The binding site on this UPF0033 domain-containing protein from Psychromonas poses a problem of mixed chemistry. Its strands expose nonpolar side chains beside polar ones, while an arginine and nearby loop aspartates put charges of both signs within reach. An antibody Fv has to cover the nonpolar surface and compensate the polar groups it takes out of water.

None of these binders has been made or assayed, so all structures and binding outcomes are computed.

Target sequence: MEVLDLQKIRCPMSLVKLKRYLLFYDASSNKQQDSQLCLLFSNQQAMQDIILYLDKKRYDYSSIITDKQVAIVMRISANN

Starting Fv: VH: EVQLVQSGAEVKKPGESLKISCKGSGRGFNYLTVGWVRQMPGKGLEWMGDIKPVASKTTYSEKFKVQVTISADKSISTAYLQWSSLKASDTAMYYCARGHLRRGRGGGSDFDYWGQGTLVTVSS VL: DIVMTQTPLSLSVTPGQPASISCRSSQSLLNSYGDTLLHWYLQKPGQSPQLLIYKASNRYSGVPDRFSGSGSGTDFTLKISRVEAEDVGVYYCSQDLQSPITFGQGTKVEIK

In silico complex, binder last:
Amino acid sequence: MEVLDLQKIRCPMSLVKLKRYLLFYDASSNKQQDSQLCLLFSNQQAMQDIILYLDKKRYDYSSIITDKQVAIVMRISANN
Amino acid sequence: EVQLVQSGAEVKKPGESLKISCKGSGRGFNYLTVGWVRQMPGKGLEWMGDIKPVASKTTYSEKFKVQVTISADKSISTAYLQWSSLKASDTAMYYCARGHLRRGRGGGSDFDYWGQGTLVTVSS
Amino acid sequence: DIVMTQTPLSLSVTPGQPASISCRSSQSLLNSYGDTLLHWYLQKPGQSPQLLIYKASNRYSGVPDRFSGSGSGTDFTLKISRVEAEDVGVYYCSQDLQSPITFGQGTKVEIK
Repeated sequence: MEVLDLQKIRCPMSLVKLKRYLLFYDASSNKQQDSQLCLLFSNQQAMQDIILYLDKKRYDYSSIITDKQVAIVMRISANN
Repeated sequence: EVQLVQSGAEVKKPGESLKISCKGSGRGFNYLTVGWVRQMPGKGLEWMGDIKPVASKTTYSEKFKVQVTISADKSISTAYLQWSSLKASDTAMYYCARGHLRRGRGGGSDFDYWGQGTLVTVSS
Repeated sequence: DIVMTQTPLSLSVTPGQPASISCRSSQSLLNSYGDTLLHWYLQKPGQSPQLLIYKASNRYSGVPDRFSGSGSGTDFTLKISRVEAEDVGVYYCSQDLQSPITFGQGTKVEIK
């Protein structure tokens, strides 16, 4: 599974990085890459605008929140 | 590409212990859910439980809760299934499989990658 | 536990003909977010299971479009529009709305 490290990055730059990754993934002629992506964040507040975006675009994702880690695992392929 | 590589086949006697492994590739392994699924000879699939390695959080099927231990070593991207005392009825194929999460938006155990399986034979 | 019931348990199909497999759950698989947590797998002879359809109707990456999933609530269907020799194996439906995750009994698909 690929990892996009968004630690120490705040919105809007974190969202820009995600959108650019997704654009390059879609533009790939070879989509044999893993269909799942992990996003790493410094804290829960840092991921809130990403969650809003993923909800709006109807991506499949789940959040991981522990004392040591804040992450989202998402499916890159859009549903519907 | 994504790979889940399981440890090799095992031939054991009743009462012996066993620990089988599932090694993932790539940096993101520890952020996945790793499930264990049993398939008895000629039978269907049974979910045994899963682990989220980053959280060291396990969930067990009640049927298997006292029979096996699920664990992970994050430093080597490896999940484990362990018996302290095997029974002949433990003879089966054991798969590890990758899922997202069991809860939340879009999350679940729609297992999109499976290991090759570990055949465990327990006979007297 | 949510019980998953598949019909038929065995299916013999002439190549090029359609096939249809039913799966019924003992309770609704719709979650509070509007997702239906029903998945379909194929286990080809001597192989590990592979994901075909997730959340009732979404084809997994690389799955041919002759495979389609439909249904809601408690009644679900997997259809193969034209069965090919490589489609032989055992098909399982599965739910992950609740722990424990449960599978249907499997439907064995063979070529006549």

HC and LC denote the antibody's heavy and light chains, each numbered sequentially. Every step is compared with the parent sequence, the best design up to that point.

## Step 1: HC D112E

Modelling HC D112E suggests poorer binding to the target. In CDR-H3, HC D112 hydrogen-bonds to target Q36 while sitting near the like charge of target D34. Glutamate keeps the charge and adds a methylene, which may fit badly in this setting, but the variant has no reliable pose to inspect. The aspartate stays.

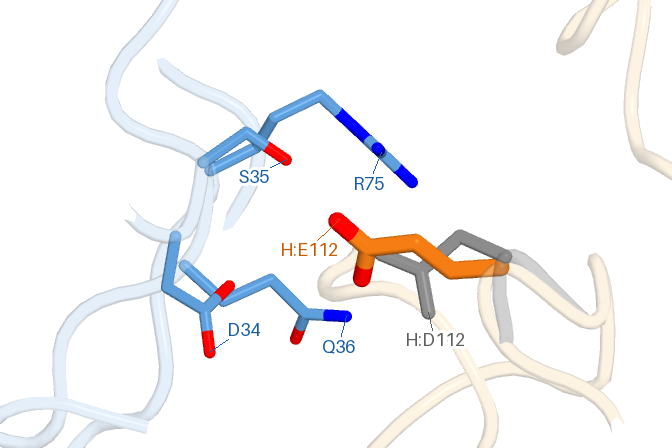
HC D112E laid onto the parent's pose, with the old side chain gray, the new one orange and target D34, S35, Q36 and R75 blue. Throughout, dashed lines are the polar contacts of just the one model drawn; some don't hold up in repeat predictions, and the text doesn't count them.

## Step 2: HC R102Y

With HC R102Y, predicted association with the target improves. The CDR-H3 arginine has no stable partner, whereas tyrosine hydrogen-bonds to target R75. Both that bond and the removal of a positive charge near R75 plausibly help. The edit joins the parent sequence.

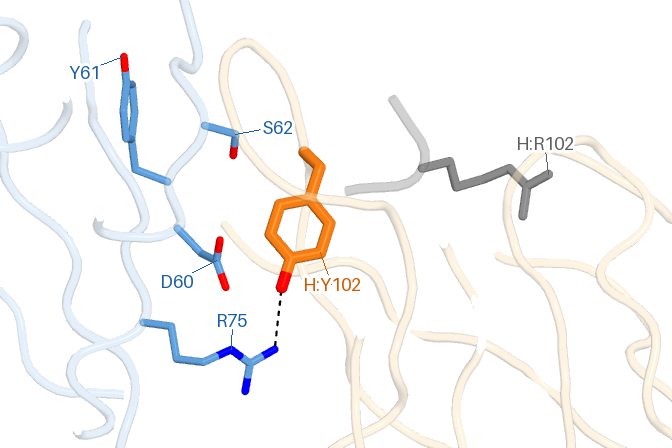
HC R102Y, with the old binder laid onto the new pose, beside target D60, Y61, S62 and R75.

## Step 3: HC D112E

If this parent takes on HC D112E, its engagement is expected to be impaired. HC D112 now forms a salt bridge with target R75 as well as bonding to target Q36. The longer acid may upset that geometry, though the variant cannot be placed with confidence. The edit is dropped.

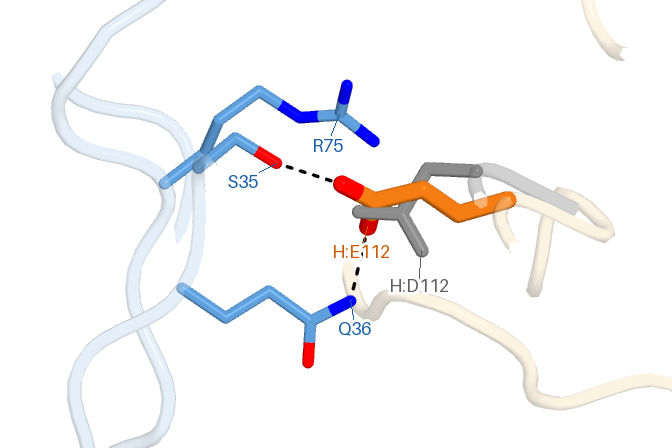
HC D112E beside target S35, Q36 and R75.

## Step 4: HC R103L+R105Y

HC R103L+R105Y is predicted to render the binder much less potent than the parent sequence. In CDR-H3, HC R103 only grazes target Y61 and S62, and HC R105 has no lasting contact. Such sparse contacts do not explain why the variant loses a dependable pose, and neither edit can be blamed alone. Both arginines stay.

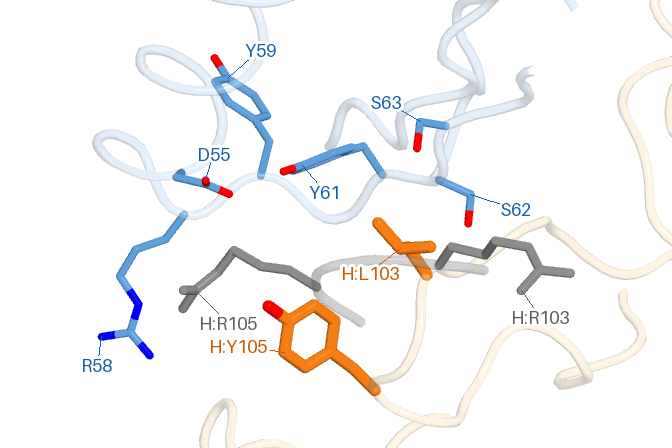
HC R103L+R105Y near target D55, R58, Y59, Y61, S62 and S63.

## Step 5: HC D112A

Modelling HC D112A suggests far poorer binding, with no trustworthy pose. Alanine lacks the carboxylate that bonds to target Q36 and pairs with target R75, so this position probably needs its polar end. The parent sequence is unchanged.

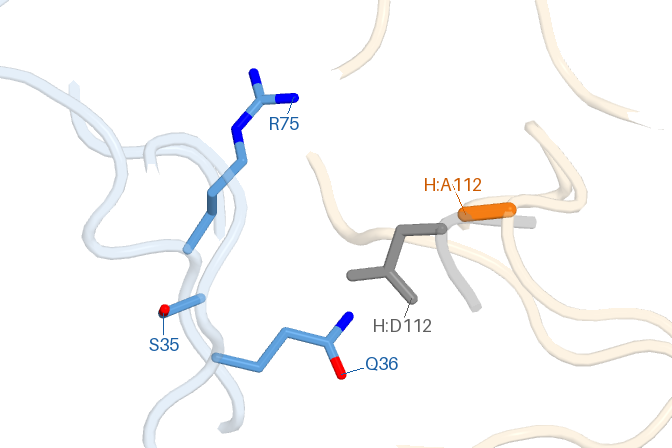
HC D112A with target S35, Q36 and R75.

## Step 6: HC D110Y

With HC D110Y, computed association deteriorates sharply. This CDR-H3 aspartate also forms a salt bridge with target R75. Tyrosine removes the charge and adds bulk, either of which could explain why the bound arrangement becomes uncertain. The edit is rejected.

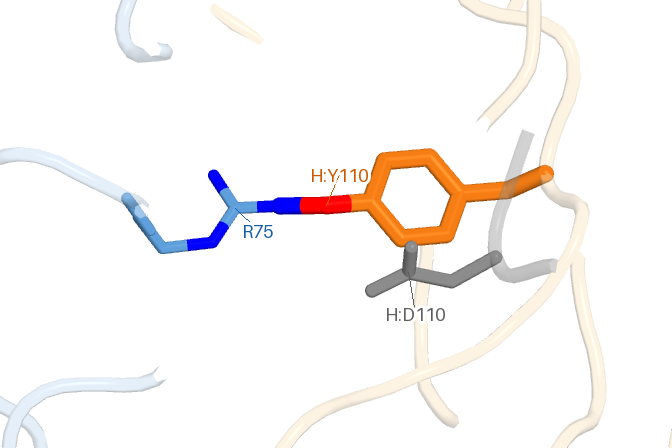
HC D110Y beside target R75.

## Step 7: HC R105K

If the binder takes on HC R105K, its predicted engagement is roughly preserved. Neither arginine nor lysine holds a contact with the target, and exchanging one flexible cation for another appears to matter little here. The parent sequence keeps arginine.

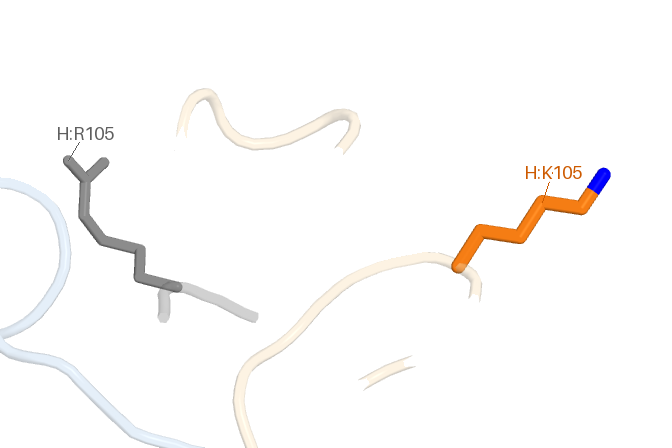
HC R105K, with the old binder laid onto the new pose and no target residue near enough to draw.

## Step 8: HC H100Q

HC H100Q is expected to leave the binder about as potent as its parent. The CDR-H3 histidine hydrogen-bonds to target Q36 and lies against target Q36, M74 and R75. Glutamine loses the bond and rests on target Q36 and V73, which may be a fair exchange. Histidine is retained.

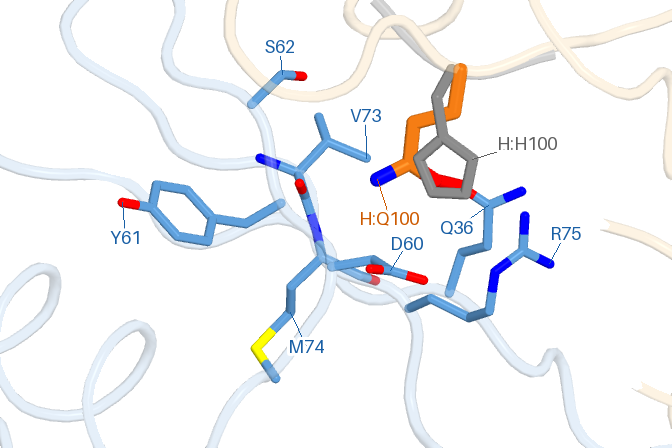
HC H100Q among target Q36, V73, M74 and R75.

## Step 9: HC R98I

Modelling HC R98I points to poorer binding. At the base of CDR-H3, HC R98 forms a salt bridge with target D34. Isoleucine has neither the reach nor the charge to replace it, a likely reason the variant finds no convincing pose. Arginine stays.

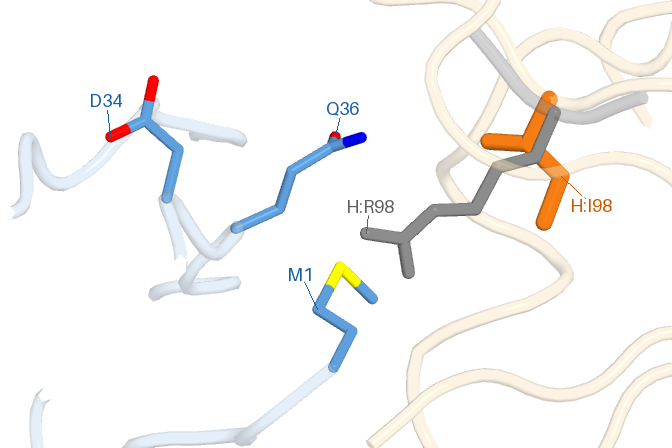
HC R98I near target M1, D34 and Q36.

## Step 10: HC Y31L+G106Y

With HC Y31L+G106Y, predicted association deteriorates greatly, and the pose is unresolved. HC Y31 in CDR-H1 covers target C38, L40, I64, Q69 and A71 and hydrogen-bonds to Q69, while HC G106 in CDR-H3 has no regular partner. Leucine may cover that largely nonpolar patch less well, or losing glycine may strain the loop. The effects cannot be separated, and neither edit is kept.

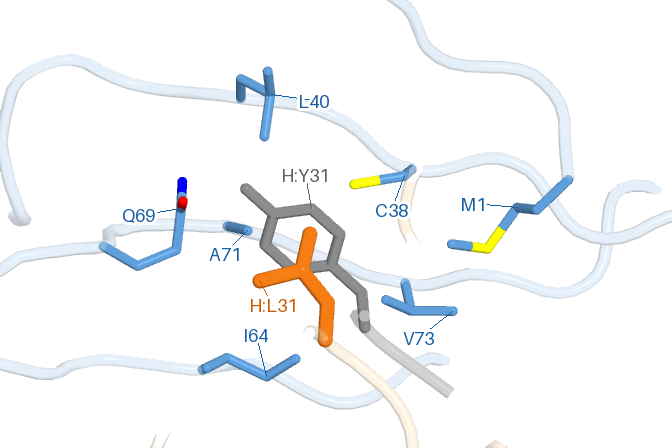
HC Y31L with target C38, L40, I64, Q69 and A71.

## Step 11: LC Y60F+D96S

If the binder takes on LC Y60F+D96S, its engagement is predicted to be greatly enhanced. In CDR-L2, LC F60 gives up the tyrosine's hydrogen bond to target S35 and only brushes that residue. LC position 96, in CDR-L3, makes no steady contact before or after.

The new contacts lie elsewhere: HC R103 bonds to the backbone of target Y61 and settles against target S62, and LC K55 leans on target D60. This suggests a small reseating of the Fv, which cannot be credited to either edit alone. Both are carried forward.

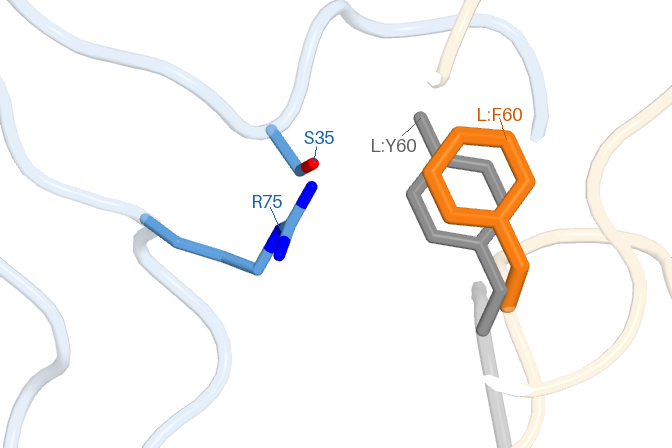
LC Y60F beside target S35 and R75.

## Step 12: HC Y102A

HC Y102A is computed to render the binder less potent than the parent sequence. Alanine loses the hydrogen bond to target R75, and neighbouring HC R103 loses its bonds to target Y61. Added packing of HC H100 on target V73 apparently does not compensate. Tyrosine, which may also steady the loop, stays.

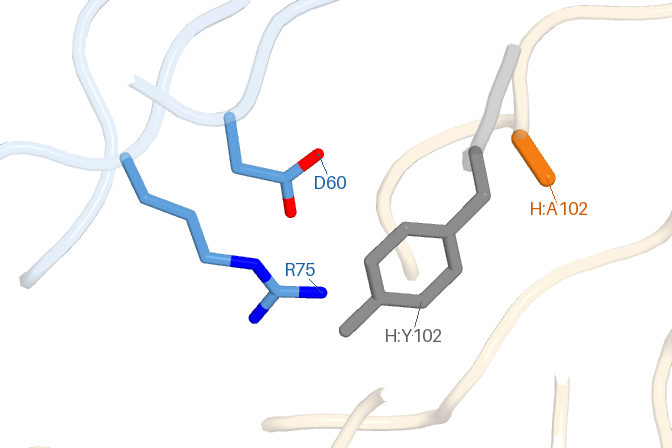
HC Y102A near target D60 and R75.

## Step 13: LC K55R

Modelling LC K55R suggests far poorer binding. Both CDR-L2 side chains pack against target D60 and form a salt bridge with it, so local contacts do not explain the drop. Elsewhere, HC R103 and LC S61 lose their bonds to the backbones of target Y61 and K31, respectively, perhaps because the bulkier guanidinium shifts the interface. Lysine is retained.

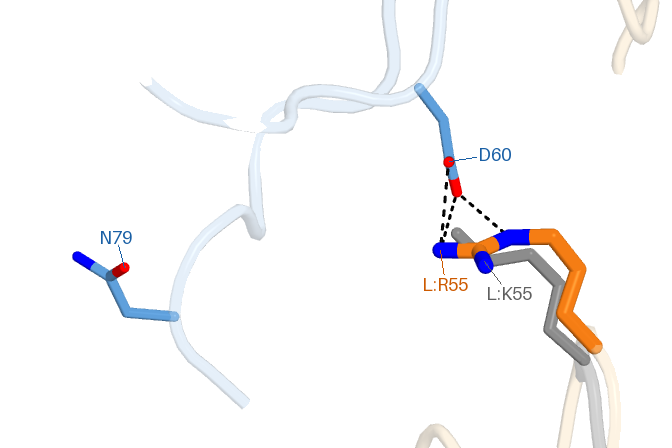
LC K55R with target D60 and N79.

## Step 14: HC D112E

With HC D112E on the current parent, modelled association improves. Here the aspartate bonds to target Q36 but lies near the negative target D34, with no bridge to target R75. Glutamate reaches R75, hydrogen-bonds to target S35 and Q36, and packs against Q36. HC Y113 gains a bond to the backbone of target S35 and LC F60 closes onto that serine, although LC S61 loses its bond to target K31.

Only LC Y60F+D96S separates this parent from that of step 3, so that pair probably creates a geometry in which the longer acid fits. The edit is carried forward.

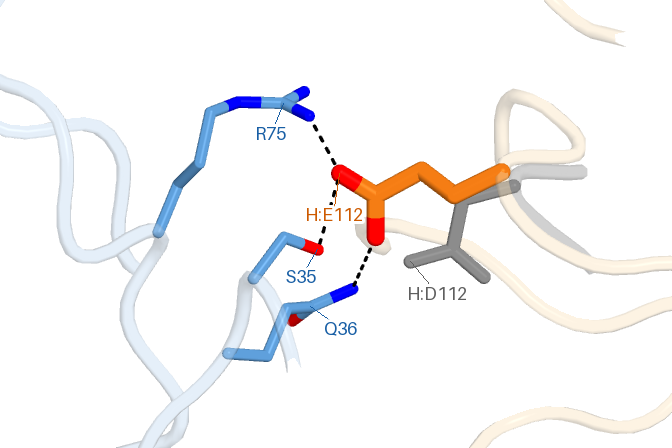
HC D112E alongside target S35, Q36 and R75.

## Step 15: HC V54L

If the binder takes on HC V54L, its engagement is expected to be about the same. The CDR-H2 valine touches target I64 and Q69, and leucine touches only Q69. This edge of the nonpolar patch seems to accept either shape. Valine remains.

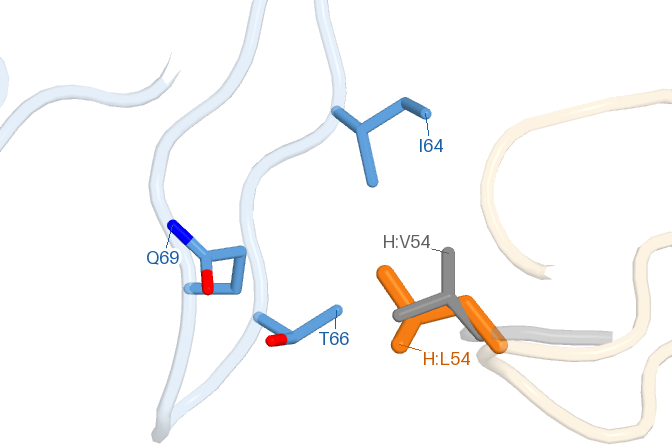
HC V54L near target I64, T66 and Q69.

## Step 16: HC R98Y+E112R

HC R98Y+E112R is predicted to render the binder far less potent, leaving no credible pose. Tyrosine cannot form the salt bridge to target D34, and arginine puts a positive charge where glutamate pairs with target R75. Lost charge complementarity is the likely cause, though each edit's share is unknown. Both are discarded.

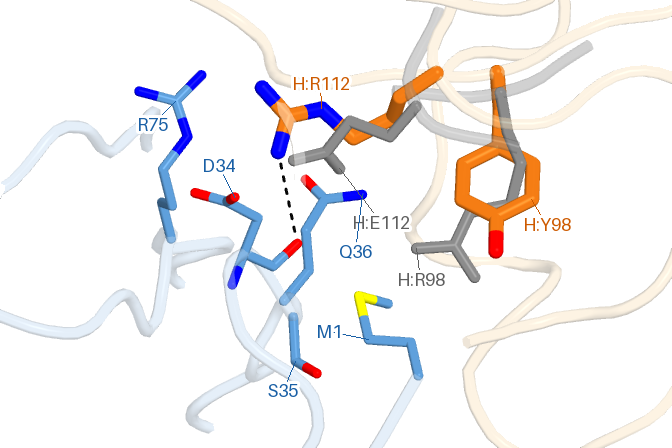
HC R98Y+E112R with target M1, D34, S35, Q36 and R75.

## Step 17: LC Y54W

Modelling LC Y54W indicates poorer binding. This framework tyrosine lies against target R75. Tryptophan keeps that contact and adds target N79, so the contacts do not account for the decline, although the larger ring may fit awkwardly. Tyrosine stays.

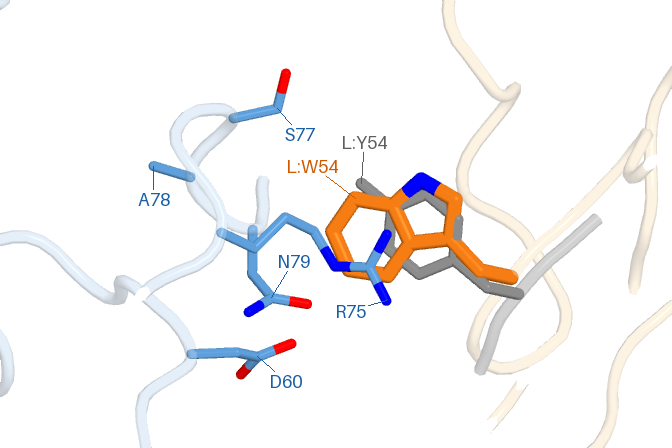
LC Y54W beside target D60, R75, S77, A78 and N79.

## The resulting design

The best design carries HC R102Y+D112E and LC Y60F+D96S. It is predicted to bind far better than the start, with a confidently modelled interface.

Final Fv: VH: EVQLVQSGAEVKKPGESLKISCKGSGRGFNYLTVGWVRQMPGKGLEWMGDIKPVASKTTYSEKFKVQVTISADKSISTAYLQWSSLKASDTAMYYCARGHLYRGRGGGSDFEYWGQGTLVTVSS VL: DIVMTQTPLSLSVTPGQPASISCRSSQSLLNSYGDTLLHWYLQKPGQSPQLLIYKASNRFSGVPDRFSGSGSGTDFTLKISRVEAEDVGVYYCSQSLQSPITFGQGTKVEIK

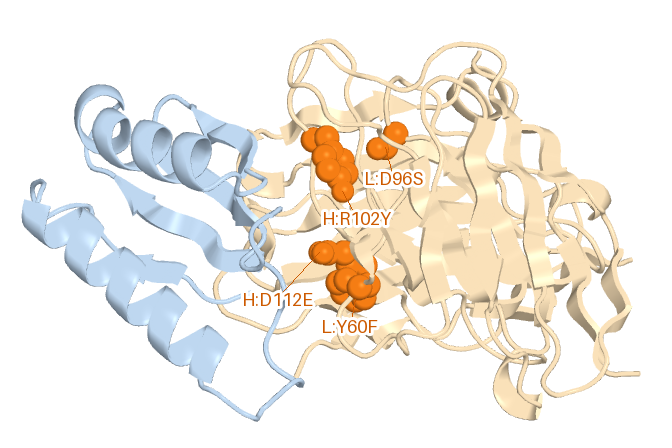
The whole final complex, with the target pale blue, the binder pale orange and side chains that differ from the start as orange spheres.

## What this target wants

The predictions favor matched charges. Target R75 is met by acids at HC 110 and 112, a hydrogen-bonding tyrosine at HC 102 and a tyrosine ring at LC 54. Target D34 pairs with arginine at HC 98, target D60 with lysine at LC 55, and target D55 with arginine at HC 103, which also bonds to target Y61. Tyrosine at HC 31 covers the nonpolar patch, although neither it nor HC R103 is edited alone.

The predictions also favor LC F60 and S96 as a pair, and prefer glutamate to aspartate at HC 112 only with that pair present. An edit that fails in one background can therefore deserve another try once the interface changes. Glutamine at HC 100, lysine at HC 105 and leucine at HC 54 are tolerated without predicted gain.

The changes to avoid are those that remove or reverse a paired charge, trim HC 102 to alanine, or enlarge LC 54 to tryptophan or LC 55 to arginine. At those LC positions, predicted binding falls even though the residue keeps its contacts, so a conservative edit still has to be judged across the whole interface.